The starting design was a 92-residue minibinder that laid two helices against a DUF1398 domain-containing protein from Alphaproteobacteria.

Target: MTEEQKAVALACLRGAEDDSIAFPDGVGRLLAAGFERYAIDYARATAFYYLPSGESVELSANRIDAVIGERLDVIALRAAITEAQANGPDYSYARFSMKAMTAGCAGYLVSFSGRRALYWGRTGETHVEHFPD

Starting design: SSLKALMAILRDLYQYYKSLAKKIKEVEATLKKVEKKLAKVKSSGGGKSDDSKEEEAALEARIKFLKRKLARLYARQKETAQEMIEVMRKMQ

This is the structural model for those sequences.
Amino acid sequence: MTEEQKAVALACLRGAEDDSIAFPDGVGRLLAAGFERYAIDYARATAFYYLPSGESVELSANRIDAVIGERLDVIALRAAITEAQANGPDYSYARFSMKAMTAGCAGYLVSFSGRRALYWGRTGETHVEHFPD
Amino acid sequence: SSLKALMAILRDLYQYYKSLAKKIKEVEATLKKVEKKLAKVKSSGGGKSDDSKEEEAALEARIKFLKRKLARLYARQKETAQEMIEVMRKMQ
């Protein structure tokens, strides 16, 4: 993995965390750099960015000050996802993450090739959110 | 870097710059509306009821949040403009 690719991953992570990069723009930049997917682990405060080759980079993410709920509440999680998709002026990635964690989300994976996000909980419960057509 | 590669980078930076400008306008407009609402609550409520104090505190917190978000957006737009200038310099 090139240093340029690592720099793109870091810029997209920081831009998402400071609300300066909208999700579609971040996806576009990561795709252009050759990434196929990324993942977030809330308990470890870590993000992982993957190339199709299997190469990856691990980046420190901002720690979210919230407890991860014991079970996955899909209704509450989907409400948080809908707010994130709307990307209104009052939206922040930190607020989304707090709501997702409270709803029992321990982490998620965004696959560009699969055009979906997979959210997982502490029990192994999952929710898949497909990209719009 | 080839000229073609530099042109593609510059195009992507410009699209991002425009998306930031759009988001900045949205946040600025919302901030202005919330500030007006706070002014009205302060002038009519007189600050005496618990409900009025709670509404003022909520609006003040919302304004603080929007101002911090706007500051980050301005900083990112400046950085993006600087990146565009550097790419254009390499194209010479």
């Amino acid at each position: 993995m090139t240093e340029e690719q690592k720099a793109v991953a870091l810029a997209c992570l920081r831009g998402a965390e400071d609300d300066s990069i909208a999700f579609p723009d971040g996806v576009g930049r990561l795709l252009a750099a050759g990434f196929e997917r990324y993942a977030i682990d809330y308990a470890r405060a870590t993000a992982f960015y993957y190339l199709p080759s299997g190469e990856s980079v691990e980046l420190s993410a901002n720690r979210i000050d919230a407890v991860i709920g014991e079970r996955l509440d899909v209704i509450a999680l989907r409400a948080a996802i809908t707010e994130a998709q709307a990307n209104g002026p009052d939206y922040s990635y930190a607020r989304f993450s707090m709501k997702a964690m409270t709803a029992g989300c321990a982490g998620y994976l965004v696959s560009f090739s699969g055009r979906r996000a997979l959210y997982w909980g502490r029990t192994g419960e999952t929710h898949v959110e497909h990209f719009p057509d | 870097s080839s000229l073609k590669a530099l042109m593609a980078i510059l195009r992507d930076l410009y699209q991002y710059y425009k998306s930031l400008a759009k988001k900045i306008k949205e946040v600025e407009a919302t901030l202005k509306k919330v500030e007006k609402k706070l002014a009205k609550v302060k002038s009519s409520g007189g600050g005496k009821s618990d409900d009025s104090k709670e509404e003022e505190a909520a609006l003040e917190a919302r304004i603080k949040f929007l101002k911090r978000k706007l500051a980050r957006l301005y900083a990112r737009q400046k950085e993006t403009a600087q990146e565009m200038i550097e790419v254009m310099r390499k194209m010479q």

In helix 1, binder Tyr16, Ser19 and Leu20 met target Ser20, Ile21 and Asp25, while Lys23, Val27 and Thr30 reached target Asn87 and Pro89. In helix 2, Arg62, Phe65, Leu66 and Lys69 lined the target loop from Pro89 to Ser92, and Arg72, Leu73 and Arg76 faced target Asp18 to Ser20. All structures and binding changes described here were computed rather than measured.

## Candidate 1: L73D

Binder Leu73 rested on target Ser20. With L73D engineered into the binder, the target was predicted to find it a far looser partner. No reliable pose emerged, plausibly because a carboxylate replaced a nonpolar contact near the acidic target residues Asp18 and Asp19.

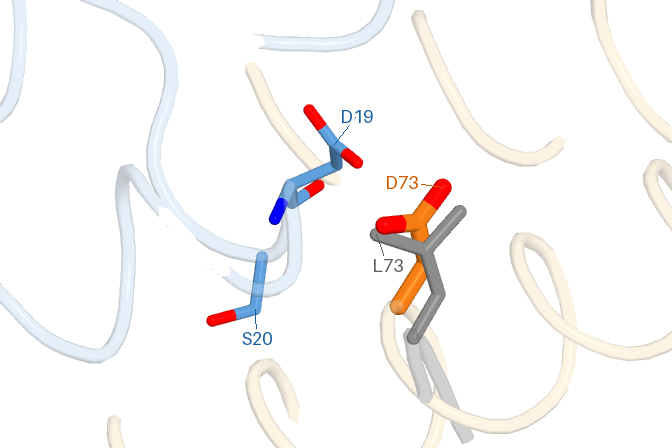
L73D near target Asp19 and Ser20, with the old side chain gray, the new one orange and target residues blue. These views use one predicted model apiece and draw its polar contacts as dashes; only those that persist from model to model count as bonds in the text.

## Candidate 2: K23R

Binder Lys23 hydrogen-bonded to the backbone of target Asn87. K23R made the binder bind better in the prediction, and this became the working design. Arg23 bonded instead to the backbone of target Asp19 and lay against Ala22. Its longer reach and broad guanidinium group may have outweighed the loss of packing by binder Tyr16 on Ile21 and Lys69 on Asp19.

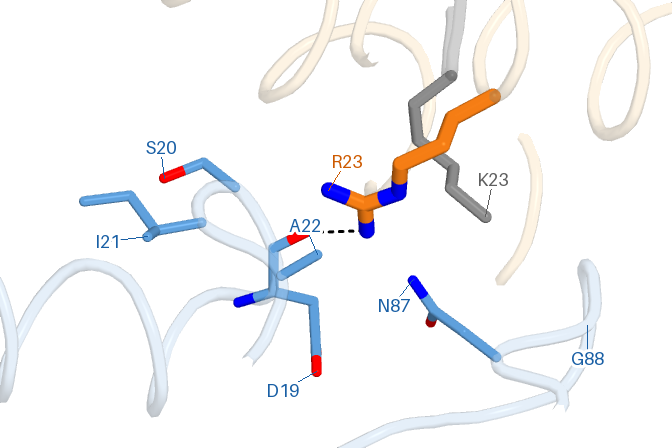
K23R with target Asp19 to Ala22, Asn87 and Gly88.

## Candidate 3: R62Y+F65Y

Binder Arg62 formed a salt bridge with target Asp90, and Phe65 lay across Asp90, Ser92 and Arg95. The binder bearing R62Y+F65Y was predicted to stick far less well than the working design. Its placement was uncertain. Losing the charge pair was a possible cause, but this candidate could not separate the mutations.

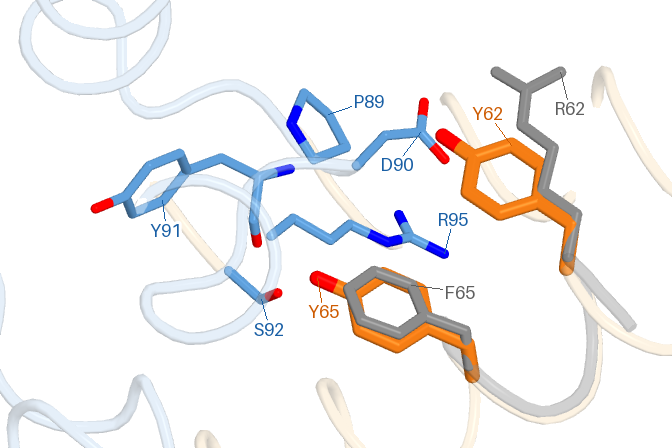
R62Y+F65Y laid onto the earlier pose, with target Pro89 to Ser92 and Arg95.

## Candidate 4: E26Y+R62I

Binder Glu26 only grazed target Pro89, while Arg62 paired with Asp90. E26Y+R62I gave the target a much looser predicted partner. The model settled on no dependable arrangement. Isoleucine could not replace the salt bridge, although the bulky Tyr26 may also have contributed.

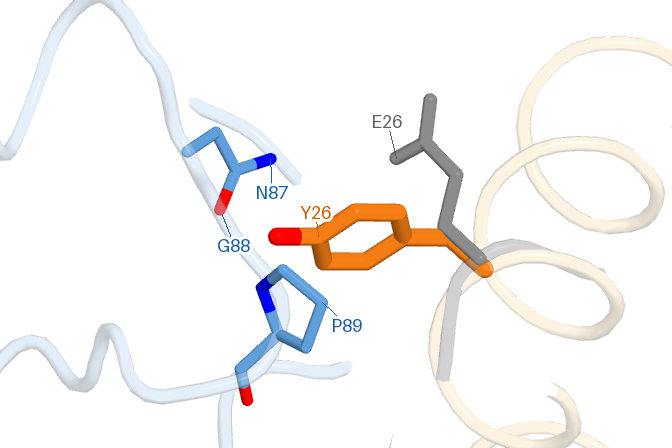
E26Y laid onto the earlier pose, with target Asn87, Gly88 and Pro89.

## Candidate 5: R23L

Binder Arg23 bonded to the backbone of target Asp19 and touched Ala22. R23L made the modelled binding worse. Leu23 merely brushed target Asn87. Unlike lysine and arginine, leucine has no side-chain hydrogen-bond donor, which probably explained the decline.

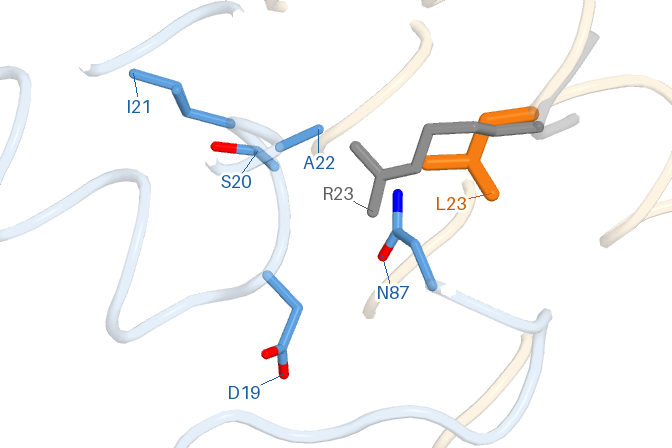
R23L with target Asp19 to Ala22 and Asn87.

## Candidate 6: F65T

Binder Phe65 covered target Asp90, Ser92 and Arg95. The binder carrying F65T was expected to hold the target far less well than the working design. It could not be placed with confidence, suggesting that a small, branched side chain was a poor substitute for an aromatic ring on this loop.

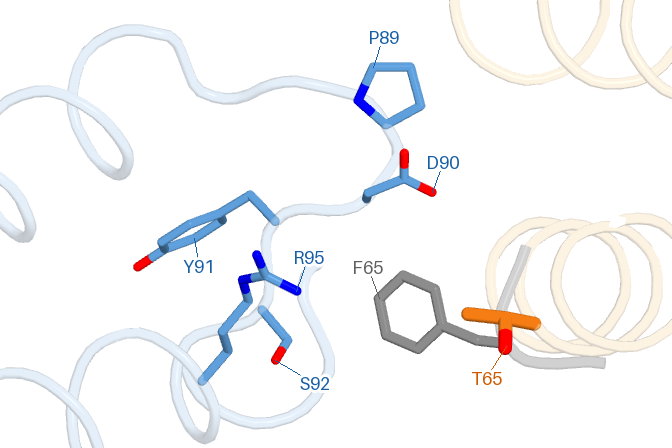
F65T with target Pro89 to Ser92 and Arg95.

## Candidate 7: K69M

Binder Lys69 donated hydrogen bonds to the backbone of target Gly88, Pro89 and Tyr91. Given K69M, the target was predicted to find the binder a much looser partner. No convincing complex formed in the model. Methionine has a similar length but lacks the ammonium group that apparently anchored the binder among the loop's carbonyls.

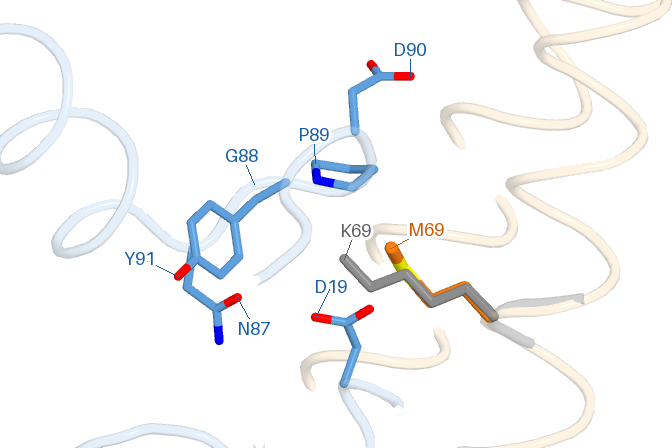
K69M laid onto the earlier pose, with target Asp19 and Asn87 to Tyr91.

## Candidate 8: L20K

Binder Leu20 made only marginal contact with target Ser20. L20K made the computed binding far worse. The pose became unreliable, which so light a contact did not explain; the added charge may have disturbed packing between the binder's helices.

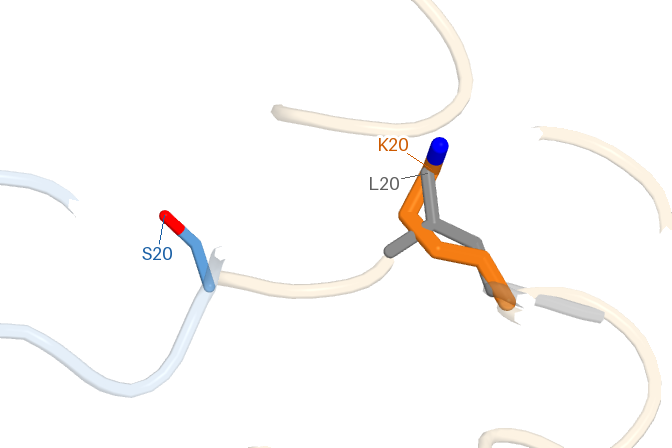
L20K laid onto the earlier pose, with target Ser20.

## Candidate 9: R62Y

Binder Arg62, the partner of target Asp90, was now replaced on its own. The binder bearing R62Y was predicted to stick far less well than the working design. Again there was no trustworthy pose. This mutation alone thus sufficed to reproduce the outcome of candidate 3, supporting a need for the salt bridge.

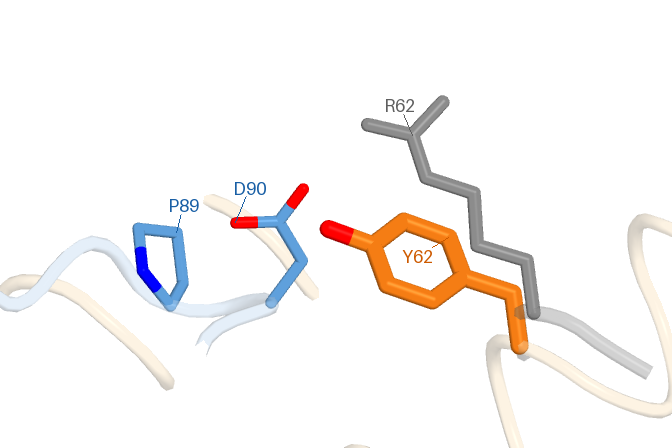
R62Y with target Pro89 and Asp90.

## Candidate 10: D12V

Binder Asp12 had no consistent contact with the target. With D12V in place, the target gained a far tighter predicted partner, which became the working design. The pose shifted, and Val12 settled against target Ala7 and Val8. Binder Ala8, Ile9 and Gln15 picked up target Glu4, Glu3 and Arg29, respectively, while Tyr16 left the Ser20 backbone and Asp25, and Val27 left Pro89. Exchanging a charge for a compact hydrophobic group probably let helix 1 engage a nonpolar patch on the target's first helix.

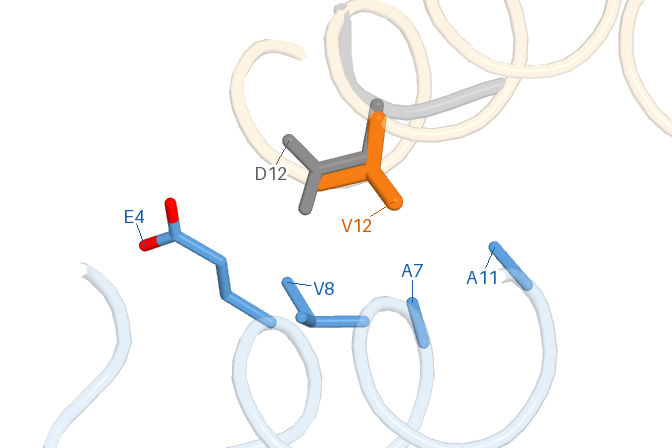
D12V with the old binder laid onto the new pose, showing target Glu4, Ala7, Val8 and Ala11.

## Candidate 11: A8S+V12P

Binder Ala8 touched target Glu4, and Val12 sat on Ala7 and Val8. A8S+V12P made the predicted binding far worse. Neither new residue kept a stable contact, and the binder slid so that Tyr16 returned to target Ser20 and Asp25. Proline's tendency to disrupt helices was a likely cause, though its effect was not isolated from that of Ser8.

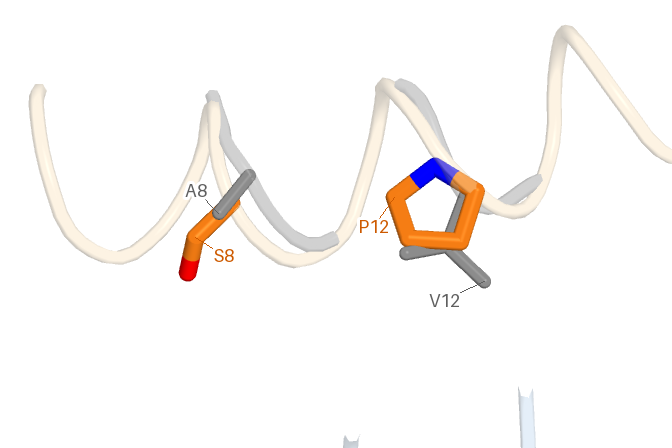
A8S+V12P with the old binder laid onto the new pose and no target residue near enough to draw.

## Candidate 12: R76Q

Binder Arg76 lay against target Arg14, despite their like charges. The binder bearing R76Q stuck far less well than the working design in the prediction. Gln76 touched target Ser20 instead, and the pose moved, pulling helix 1 off Glu3, Glu4 and Ala7. Arginines can stack on one another, so this packing may have been worth more than the repulsion cost.

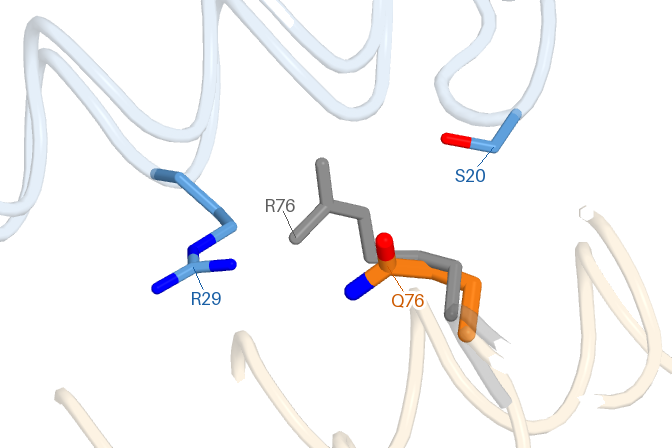
R76Q with the old binder laid onto the new pose, showing target Ser20 and Arg29.

## Candidate 13: Q15K+Y16N

Binder Gln15 leaned on target Arg29, while Tyr16 packed against Ala11, Arg14 and Ile21 and hydrogen-bonded to Asp18. With Q15K+Y16N introduced, the target was predicted to find an essentially unchanged partner, and the working design was kept. In a shifted pose, Lys15 skimmed target Asp25, and Asn16 hydrogen-bonded to Asp25 and Arg29. These and other new contacts may have offset those lost at Glu3, Glu4 and Ala7.

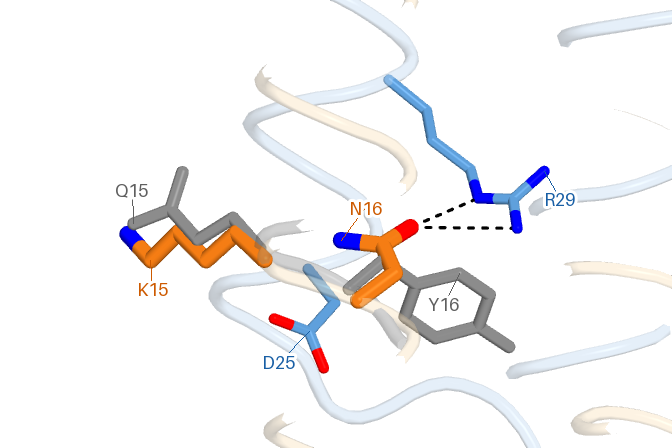
Q15K+Y16N with the old binder laid onto the new pose, showing target Asp25 and Arg29.

## Candidate 14: Y16H

Binder Tyr16 spanned target Ala11, Arg14 and Ile21, with a hydrogen bond to Asp18. Y16H made the modelled binding far worse. His16 retained Ile21 and bonded to Ser20, but lost the other contacts, and the salt bridge from binder Glu79 to target Arg14 disappeared. The smaller ring seemingly could not fill tyrosine's site, and it lacked the compensating bonds to Asp25 and Arg29 seen in candidate 13.

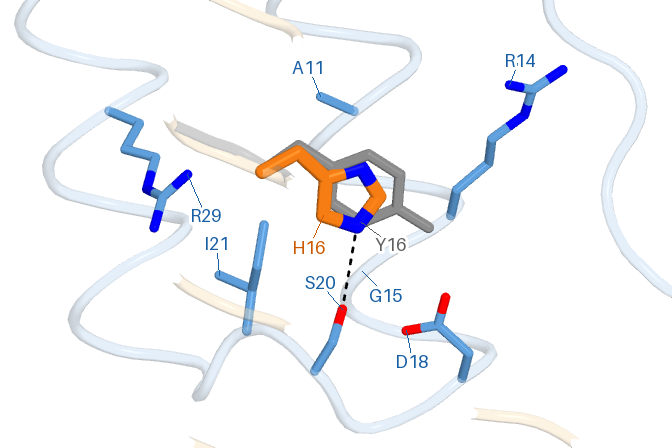
Y16H with target Ala11, Arg14, Gly15, Asp18, Ser20, Ile21 and Arg29.

## Candidate 15: F65Y

Binder Phe65 still lay on target Asp90, Ser92 and Arg95. The binder bearing F65Y was predicted to stick about as well as the working design, and the mutation was not retained. Tyr65 made only glancing contact with Ser92. Set beside the threonine result, this suggested that an aromatic ring mattered more than its exact contacts, although the two were tested in different backgrounds.

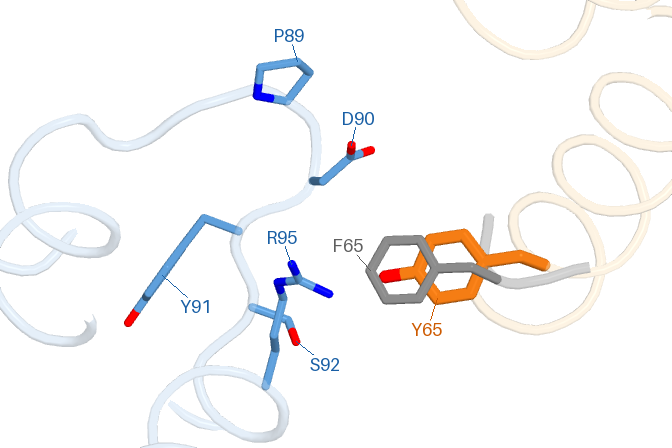
F65Y with target Pro89 to Ser92 and Arg95.

## Candidate 16: L20F+L73M

Binder Leu20 rested on target Ser20, and Leu73 on Asp18. L20F+L73M left the target with a far looser predicted partner. Phe20 scarcely reached Ser20 and Ile21, and Met73 moved to Ser20. Despite gains at Asp25 and Pro89, helix 1 lost contacts with target Glu3, Ala7 and Arg29. Either replacement may have fitted poorly enough to unseat it.

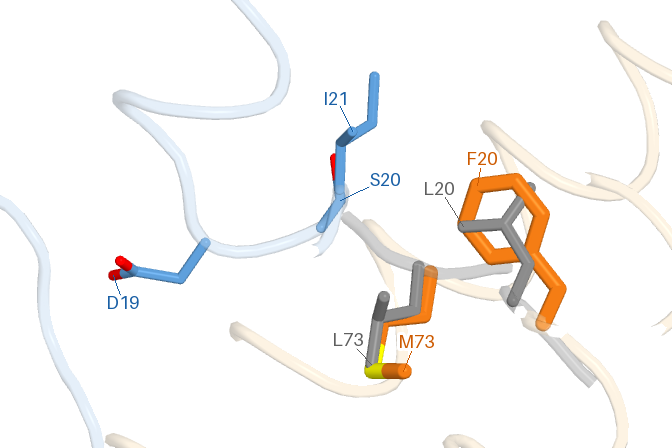
L20F+L73M with the old binder laid onto the new pose, showing target Asp19, Ser20 and Ile21.

## Candidate 17: I9V+L66F

Binder Ile9 touched target Glu3 and Ala7, while Leu66 hardly reached Pro89. I9V+L66F improved the predicted binding, and both mutations were carried forward. Val9 kept only the Glu3 contact, and Phe66 packed against Pro89. Aromatic rings often pair well with proline, which offered a plausible explanation, but neither mutation was tested alone.

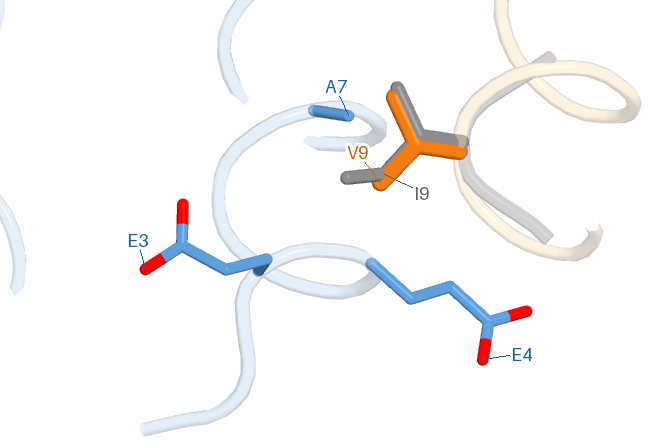
I9V with target Glu3, Glu4 and Ala7.

## The resulting design

Candidate 17 was the best design overall, differing from the start by I9V+D12V+K23R+L66F. It was predicted to bind far better than the starting design, with a confidently modelled interface.

Final design: SSLKALMAVLRVLYQYYKSLAKRIKEVEATLKKVEKKLAKVKSSGGGKSDDSKEEEAALEARIKFFKRKLARLYARQKETAQEMIEVMRKMQ

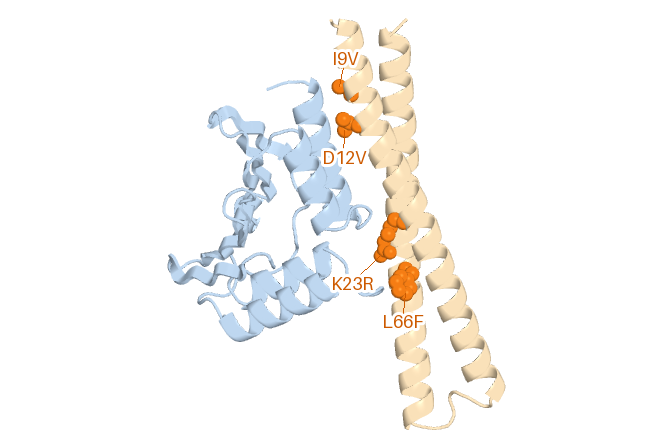
The whole final complex, with the target pale blue, the binder pale orange and side chains that differ from the start as orange spheres.

## What the target wanted

On helix 1, the predictions favored a compact hydrophobic residue at binder position 12, against target Ala7 and Val8, with Ala8 and Val9 of the binder reaching Glu4 and Glu3. In this pose, position 16 suited tyrosine, which joined packing on target Ala11, Arg14 and Ile21 to a hydrogen bond with Asp18. Position 23 favored a long hydrogen-bond donor, with arginine at the Asp19 backbone ranking above lysine, and leucine below arginine.

On helix 2, the predictions favored Arg62 opposite target Asp90, and Lys69 bonding to the backbone around Tyr91 and, in the final design, pairing with Asp19. They also favored an aromatic ring at position 65 and, less certainly, phenylalanine at 66 against Pro89. Arg76 was best left on target Arg14, which also formed a salt bridge with binder Glu83 in the final design. Leucine remained the preferred residue at positions 20 and 73.

The predictions disfavored adding charge at binder positions 20 or 73, removing it from 62, 69 or 76, and placing threonine at 65 or histidine at 16. Aspartate at position 12 was also best avoided, as, probably, was proline. Variants that drew helix 1 away from the target's first helix at best matched the working design in predicted binding.